# Exploring a nanobody interface with dUTPase

The surface this nanobody covers is a patch of strands and loops on deoxyuridine 5'-triphosphate nucleotidohydrolase (dUTPase), mixing nonpolar, aromatic and charged side chains. All structures and binding effects described here are computed, not measured.

Target sequence: MSEENLELKVEKLSADAILPTRGTEQSVGLDLYSNVEATIKPHDRTAIETGIAVAIPRGYYGRVASRSGLSLKFGLEVGAGVIDPDYRGPLVVILYNHSNIEYKVTKGSRIAQLICEKCALPAIVEVAAGSFKSEKDLQTERGTKGFGSTGV

Starting nanobody: QVQLVESGGGLVQAGGSLRLACIASGRTLSLFWMAWFRQAPGKEREFVAAIILSGRYTYYGESVKGRFTISRDNAKNTVYLQMNRLKPEDTAVYFCAAKNILYSNPRNPNSYDFWGQGTQVTVSS

In silico complex, binder last:
């Protein structure tokens, strides 16, 4: 199951959109490129279109993350950025500018990175009030008996 | 809070055209998606069209593709639906909808936070 070849299927919604790229073979993030010119005012945010849509593999979600250089040098930070695996709309990057200087986004520049992160989708089960009281039981845990359950 | 008010509905002969408008009011959040849905008597609400804030991406229900055009004028906080070559099957109450959430399915009515009261469109043969 975890040995399957993972693919990130990407559709260009604009002919001049740039596909995500990996900086090195070991980079966890895929660079995302702006498909627009934009200005982010000081202490404000702007939504920036990448011109692509993606299909995040099942068992994962897409996380849009800041690029460290933009954060350190220009005070830019990605907002939100959780992409469900069934989302097929345009990938848009929300960028905050925490600095006192406007930032001009140029078309074709790298504005963020995309990371496919493993995640679970657990069912939600309500338990009765007091169910997590200490007596826990637990935890104890540790004790001579505590380790059996750790799901090795 | 956001309020949506539709206008432009009415009676029209088959083959004719109508243009619906939906004006958003209230203090403004960015409305990343604005959309039109419709509901005919005895039927479930049907997706008609959606448009993203920038106007660059539009989506259409299969039954209206090629005949209807959605557009928006952000300066007026208004979204439009140009309906051409109308058919009796287009008869319905048309609802404007809007949401701020970006990464949710624009075709799914349950993802929309704000709804208008609807405007009746009746297409006679």
């Amino acid at each position: 199951m975890s040995e399957e070849n993972l693919e990130l299927k990407v559709e260009k919604l604009s002919a001049d959109a740039i596909l995500p790229t990996r900086g090195t073979e070991q980079s966890v993030g895929l660079d995302l490129y702006s498909n627009v010119e934009a200005t982010i005012k000081p202490h404000d945010r702007t939504a920036i279109e990448t011109g692509i849509a993606v299909a995040i593999p099942r068992g994962y979600y897409g996380r849009v993350a800041s690029r460290s250089g933009l954060s350190l040098k220009f005070g830019l930070e990605v907002g939100a950025g959780v992409i469900d695996p069934d989302y097929r709309g345009p990938l848009v990057v929300i960028l905050y500018n925490h600095s006192n200087i406007e930032y001009k986004v140029t078309k074709g520049s790298r504005i963020a990175q995309l990371i496919c992160e493993k995640c679970a989708l657990p069912a939600i089960v309500e338990v009765a009030a007091g169910s997590f009281k200490s007596e826990k039981d637990l935890q104890t845990e540790r004790g001579t008996k505590g380790f059996g359950s750790t799901g090795v | 809070q956001v309020q949506l008010v539709e206008s432009g509905g009415g009676l029209v002969q088959a083959g004719g055209s109508l243009r619906l408008a939906c004006i958003a009011s209230g203090r403004t959040l960015s409305l990343f998606w604005m959309a039109w849905f419709r509901q005919a008597p005895g039927k479930e609400r049907e997706f008609v069209a959606a448009i993203i804030l920038s106007g660059r991406y539009t989506y259409y229900g299969e039954s209206v593709k090629g005949r209807f055009t959605i557009s928006r004028d952000n300066a007026k906080n208004t979204v439009y639906l140009q309906m051409n070559r109308l058919k009796p099957e287009d008869t319905a109450v048309y609802f404007c909808a809007a949401k701020n959430i970006l990464y949710s399915n624009p075709r799914n009515p349950n993802s929309y936070d704000f709804w208008g009261q609807g405007t009746q469109v009746t297409v006679s043969s």

Numbering runs sequentially along each chain, without an antibody scheme. Target residues are identified as such; all others are the binder's. Each variant is compared with the template, the best design so far.

## Proline 106 to phenylalanine

What is the net effect on binding of this CDR3 mutation?

Prediction: A net gain, and the variant becomes the template.

Pro106 has no stable partner, whereas Phe106 lies against target Tyr87 and Gly89. Glycine's exposed backbone plausibly suits a flat ring. Trp33 also reaches target Tyr87, and Asn105 and the Tyr103 backbone gain hydrogen bonds to target Asp86 and Asp84, respectively. Some Phe32 and Tyr57 packing is lost.

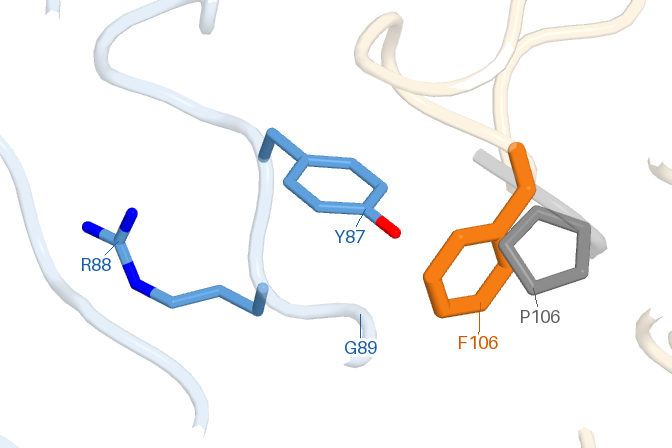
Proline 106 (gray) to phenylalanine (orange), with target Tyr87, Arg88 and Gly89 in blue. Here and below, any dashes link polar atoms that lie close in one sampled model; some don't hold up in repeat predictions, and the text doesn't count them.

## Tyrosine 57 to leucine

What is the expected binding outcome of this CDR2 mutation?

Prediction: Probably much diminished binding.

Leucine touches target Leu13 and Pro90, as tyrosine does, but the binder shifts. Arg56 loses its salt bridge to target Glu49, and Tyr103 its backbone bond to target Asp84. The broader ring may help seat the whole interface.

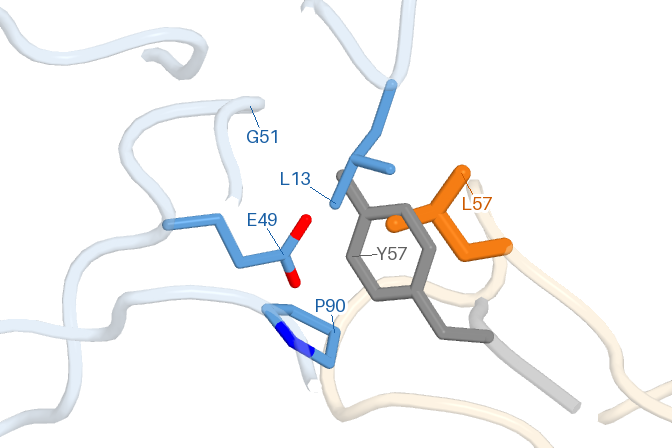
Tyrosine 57 to leucine, beside target Leu13, Glu49 and Pro90.

## Tryptophan 33 to leucine, isoleucine 52 to phenylalanine

Are these mutations worth making?

Prediction: Probably, yes. A gain in binding is expected, and both enter the template.

In CDR1, Leu33 gives up tryptophan's contacts with target Tyr87 and Pro90. In CDR2, Ile52 reaches only target Pro90, while Phe52 also covers target Tyr87 and Gly89. One ring seems to take over from another, though this variant cannot separate their effects.

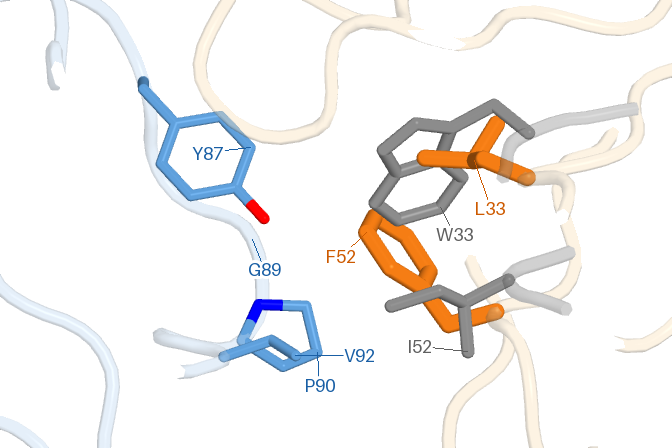
Tryptophan 33 to leucine and isoleucine 52 to phenylalanine, near target Tyr87, Gly89 and Pro90.

## Serine 54 to glutamate, tyrosine 57 to arginine, tyrosine 59 to histidine

Would this variant bind less well than the template?

Prediction: Yes, far less well.

No reliable binding arrangement emerges, so the new contacts are unknown. In the template, Ser54 hydrogen-bonds to target Glu49 and both tyrosines rest on target Pro90. Placing an acid near an acid while removing that packing could explain the loss.

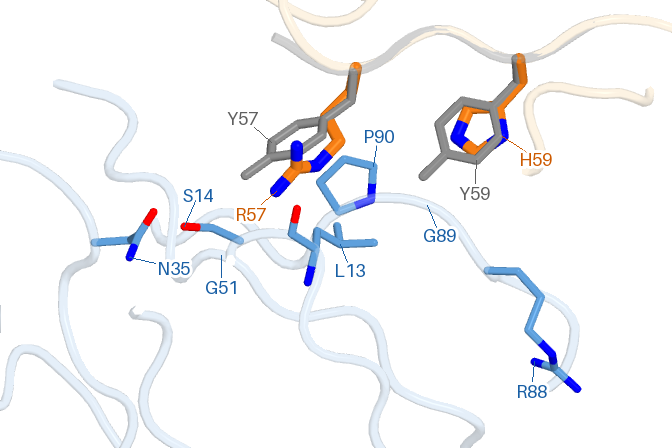
Tyrosine 57 to arginine and tyrosine 59 to histidine, overlaid on the template's pose near target Leu13 and Pro90.

## Arginine 56 to glycine, tyrosine 103 to glutamate, phenylalanine 106 to leucine

Does this variant enhance binding?

Prediction: No, it greatly reduces modelled binding.

The binder cannot be placed with confidence. Glycine cannot supply Arg56's salt bridge, and leucine lacks Phe106's ring. Glutamate would also put a charge where Tyr103 meets nonpolar target Val82, Ile83 and Val92. Any of these might contribute.

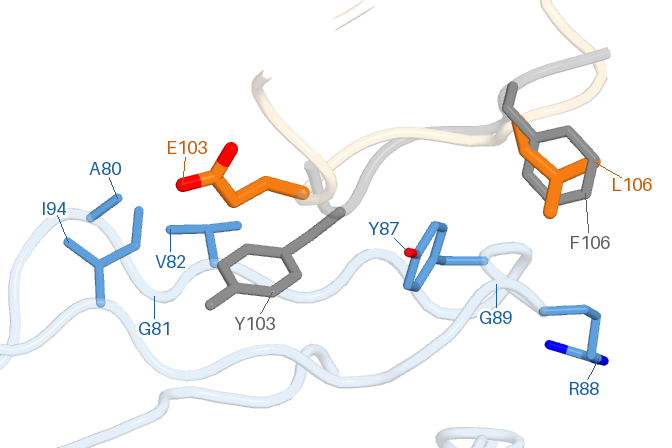
Tyrosine 103 to glutamate and phenylalanine 106 to leucine, near target Val82, Tyr87 and Gly89.

## Leucine 33 to tryptophan

With tryptophan restored, is binding tightened or loosened?

Prediction: Seemingly neither, so the template keeps Leu33.

Unlike leucine, Trp33 contacts target Tyr87, Gly89 and Pro90, but Phe106 loses target Tyr87, perhaps offsetting the addition. Since either residue serves here, the earlier paired gain probably comes from Phe52.

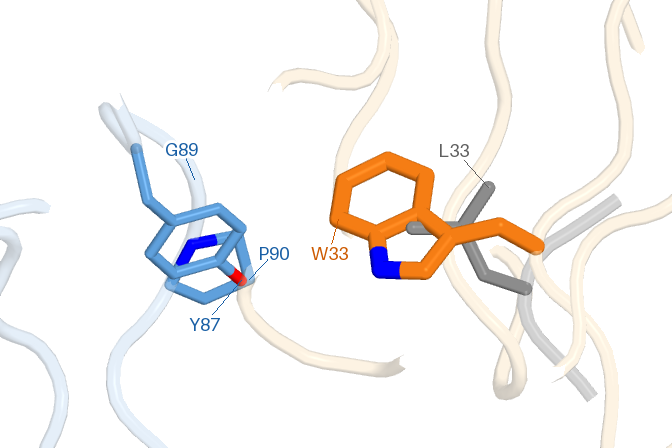
Leucine 33 to tryptophan, beside target Tyr87, Gly89 and Pro90.

## Phenylalanine 52 to tyrosine, tyrosine 103 to leucine

What is the net effect of this pair on binding?

Prediction: A large net loss.

Tyr52 hydrogen-bonds to target Tyr87 but gives up packing against it and target Gly89. Leu103 keeps much of tyrosine's packing, yet loses both contact and hydrogen bond with target Val92. The added hydroxyl at 52 may be awkward to bury, though neither mutation is isolated.

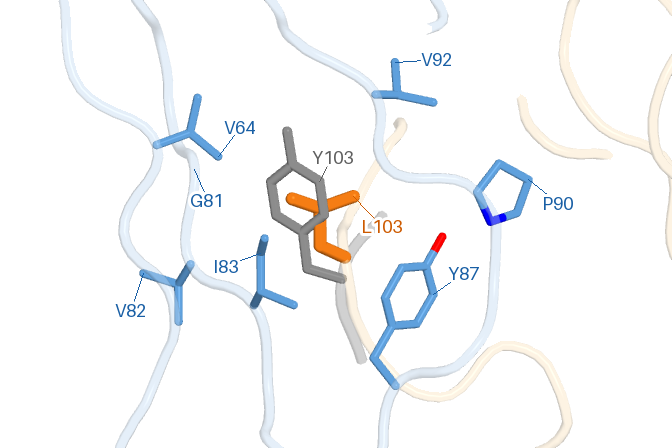
Tyrosine 103 to leucine, near target Ile83, Tyr87 and Val92.

## Leucine 33 to tryptophan, serine 54 to arginine, tyrosine 103 to methionine

Is this combination worth trying?

Prediction: Probably, yes. Binding is expected to improve, and all three mutations carry forward.

Flexible Met103 trades target Val92 for Leu91, keeping target Gly81, Ile83, Tyr87 and the backbone bond to target Asp84. Trp33 regains target Tyr87 and Pro90. Arg54 drops serine's hydrogen bond to target Glu49 and finds no lasting partner, but Leu53 now touches that glutamate and Tyr57 hydrogen-bonds to it. The gain may reflect this collective repacking.

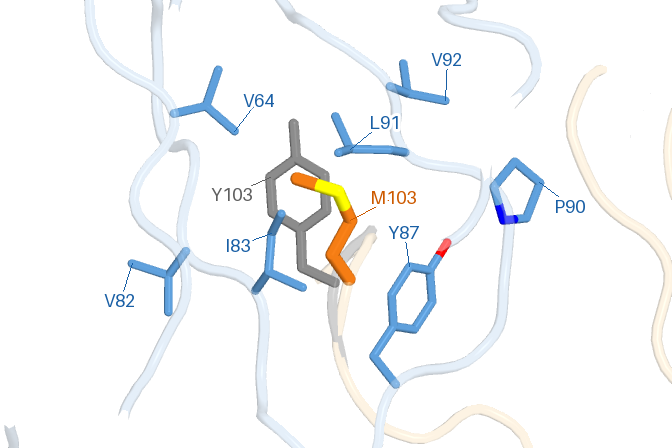
Tyrosine 103 to methionine, near target Ile83, Tyr87 and Leu91.

## Methionine 103 to phenylalanine

Would this variant bind less well than the template?

Prediction: No, about as well. Met103 stays.

Phenylalanine exchanges target Gly81 and Leu91 for Val82 and Val92, retaining target Ile83, Tyr87 and the backbone bond. This nonpolar patch apparently accepts more than one shape.

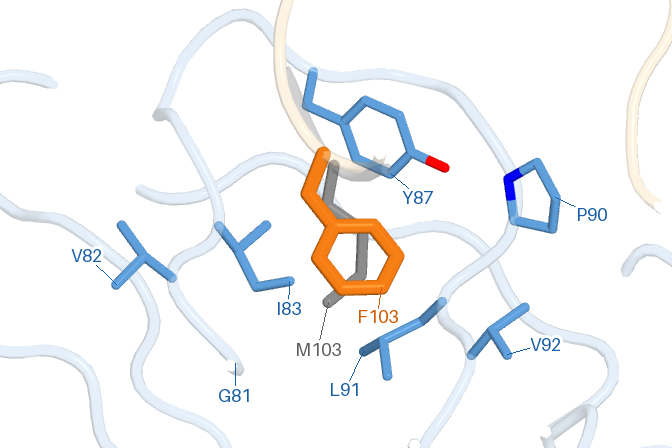
Methionine 103 to phenylalanine, near target Val82, Ile83, Tyr87 and Val92.

## Methionine 103 to isoleucine, serine 104 to leucine

Do these mutations enhance binding?

Prediction: No, computed binding falls sharply.

Ile103 contacts only target Val82 and Ile83, and the backbone bond to target Asp84 disappears. Leu104, like serine, merely grazes the target. Isoleucine's branch near the backbone may fit poorly, although Leu104 could share responsibility.

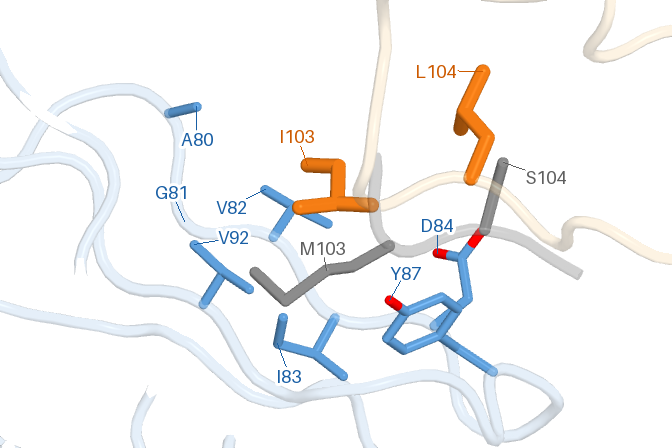
Methionine 103 to isoleucine and serine 104 to leucine, near target Ile83, Asp84 and Tyr87.

## Phenylalanine 52 to glycine, methionine 103 to tyrosine, phenylalanine 106 to proline

With these mutations, is binding tightened or loosened?

Prediction: Greatly loosened, by the look of it.

Gly52 loses the packing on target Pro90 and Val92, and Pro106 touches target Pro90 in place of Tyr87 and Gly89. The binder moves, with Tyr103 bonding to target Val92 instead of Asp84. Arg54 takes over Arg56's salt bridge, apparently too little compensation for the missing rings.

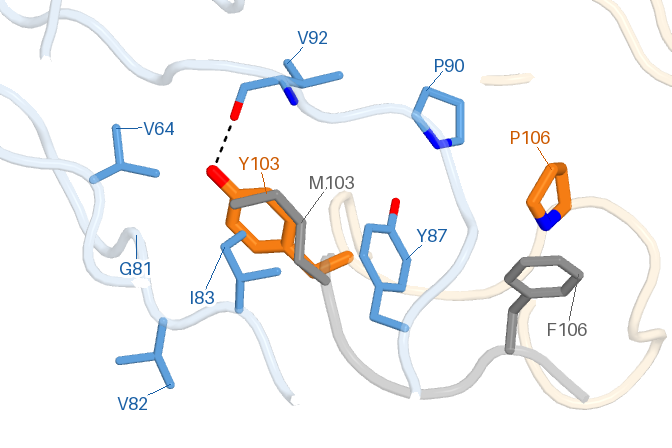
Methionine 103 to tyrosine and phenylalanine 106 to proline, near target Tyr87, Pro90 and Val92.

## Leucine 102 to valine

What binding outcome should we expect from this mutation?

Prediction: Probably unchanged binding. Leu102 stays.

Leucine only brushes target Tyr87 and Ile94, and the shorter valine makes no persistent contact. There seems to be little to lose here.

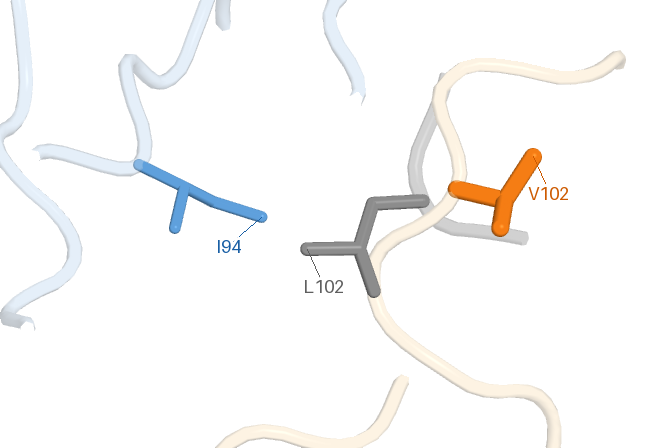
Leucine 102 to valine, beside target Ile94.

## Tyrosine 57 to tryptophan, serine 104 to tryptophan, asparagine 105 to lysine

Are these larger side chains worth introducing?

Prediction: Probably not; binding is expected to fall steeply.

The variant has no trustworthy modelled position. The mutations replace Tyr57 and Asn105, which hydrogen-bond to target Glu49 and Asp86, respectively. Lost bonds or crowding by the tryptophans are possible causes.

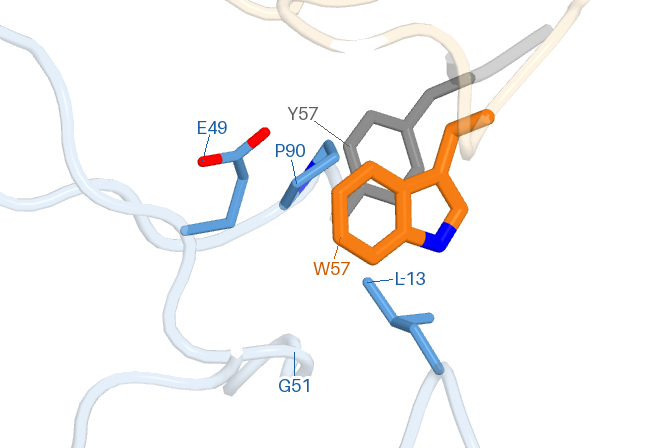
Tyrosine 57 to tryptophan, near target Leu13, Glu49 and Pro90.

## Methionine 103 to asparagine, serine 104 to glycine, phenylalanine 106 to proline

Would this variant bind less well than the template?

Prediction: Yes, much less well.

Short, polar Asn103 loses methionine's packing and backbone bond, while Pro106 leaves target Tyr87 and Gly89. Gly104 remains peripheral. Together, the mutations appear to strip CDR3 of its nonpolar grip.

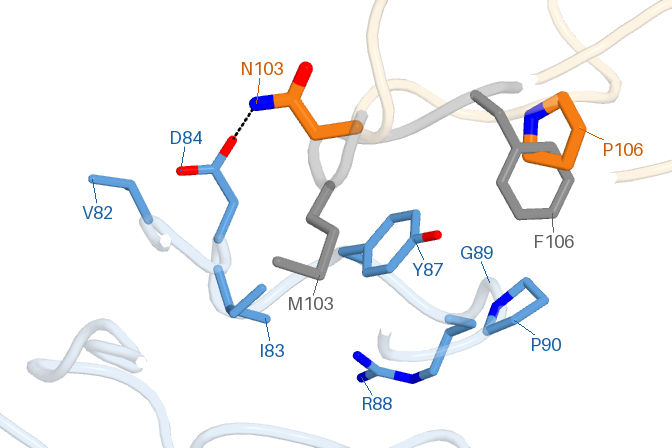
Methionine 103 to asparagine and phenylalanine 106 to proline, near target Asp84, Tyr87 and Gly89.

## Methionine 103, serine 104 and phenylalanine 106, each to tyrosine

Does this variant enhance binding?

Prediction: No, it reduces modelled binding substantially.

Tyr103 still packs but exchanges the bond to target Asp84 for one to target Val92. Tyr104 hardly engages, and Tyr106 trades target Tyr87 for Arg88. Adding aromatic surface seems insufficient when the loop's existing contacts are disturbed.

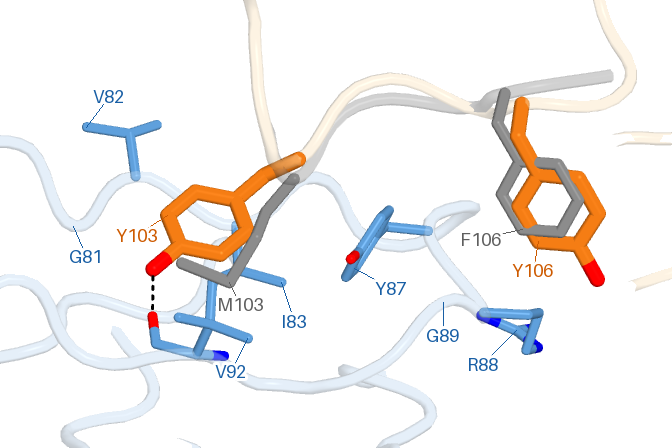
Methionine 103 and phenylalanine 106 to tyrosine, near target Tyr87, Arg88 and Val92.

## Arginine 56 to valine, tyrosine 57 to isoleucine

Does this pair tighten or loosen binding?

Prediction: It appears to loosen it greatly.

These hydrocarbon side chains cannot reproduce the salt bridge and hydrogen bond to target Glu49. Ile57 retains target Leu13 and Pro90, but the binder shifts and Met103 loses its backbone bond. As with Leu57, a CDR2 change seems to unsettle CDR3.

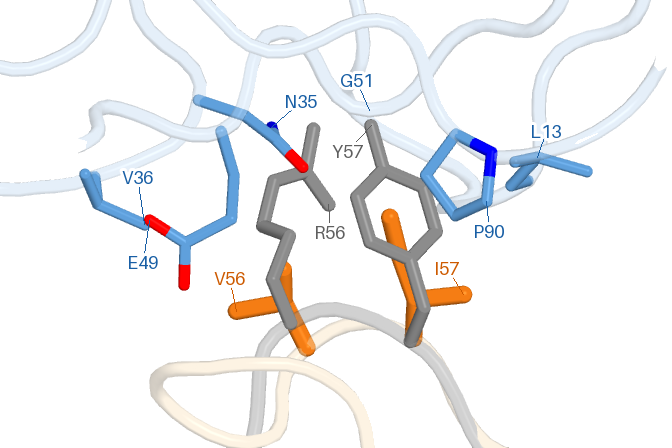
Arginine 56 to valine and tyrosine 57 to isoleucine, with the template overlaid on the new pose near target Leu13, Glu49 and Pro90.

## Asparagine 105 to tyrosine

What is this mutation's net effect on binding?

Prediction: A net loss.

Tyrosine still rests against target Asp86 but loses asparagine's hydrogen bond to it. The compact amide probably positions its donor better for that acidic residue.

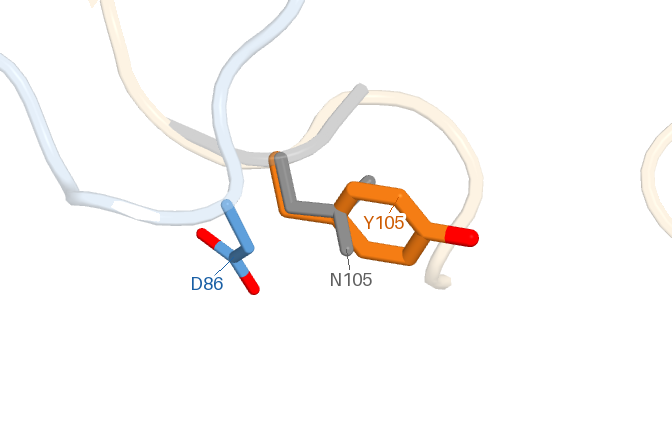
Asparagine 105 to tyrosine, beside target Asp86.

## Tyrosine 57 to phenylalanine, leucine 102 to tyrosine, phenylalanine 106 to leucine

What is the expected outcome of this combination?

Prediction: Probably far weaker binding.

Lacking the hydroxyl, Phe57 keeps target Leu13 and Pro90 but loses target Glu49. Leu106 keeps target Tyr87 but loses target Gly89. New packing between Tyr102 and target Val82 apparently cannot compensate, though individual effects remain unresolved.

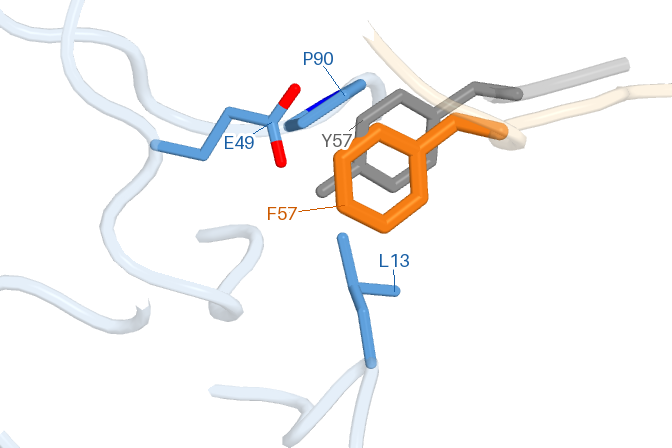
Tyrosine 57 to phenylalanine, near target Leu13, Glu49 and Pro90.

## What the predictions favor

The best design carries isoleucine 52 to phenylalanine, serine 54 to arginine, tyrosine 103 to methionine and proline 106 to phenylalanine, with Trp33 restored. Its interface is confidently modelled, and its predicted binding is far better than the starting nanobody's.

Final sequence: QVQLVESGGGLVQAGGSLRLACIASGRTLSLFWMAWFRQAPGKEREFVAAIFLRGRYTYYGESVKGRFTISRDNAKNTVYLQMNRLKPEDTAVYFCAAKNILMSNFRNPNSYDFWGQGTQVTVSS

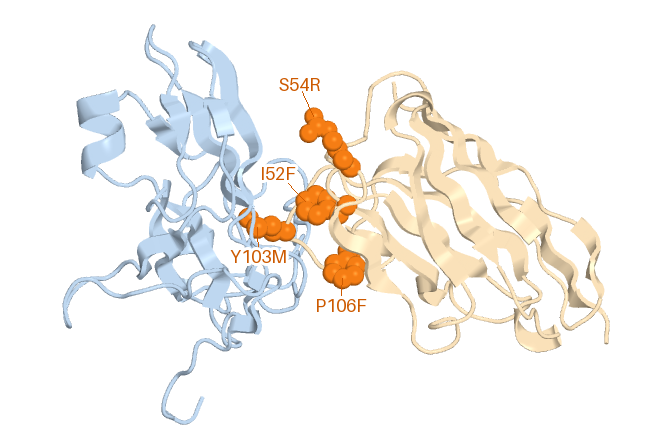
The final complex, with the target pale blue, the binder pale orange and side chains that differ from the start as orange spheres.

The predictions favor nonpolar coverage of the target stretch from Gly81 to Val92. Phenylalanines suit binder positions 52 and 106, while methionine or phenylalanine suits 103, with its backbone bonded to target Asp84. Trp33 and Tyr59 add packing on target Pro90, although leucine can serve at 33, as can valine at 102.

Around this core, they favor specific polar partners: Arg56 and Tyr57 for target Glu49, and Asn105 for target Asp86. They disfavor leucine at 57 and tyrosine at 105. Less directly, combined mutations argue against other replacements for Tyr57, removing the rings at 52 and 106, short polar or branched residues at 103, and bulk at 104.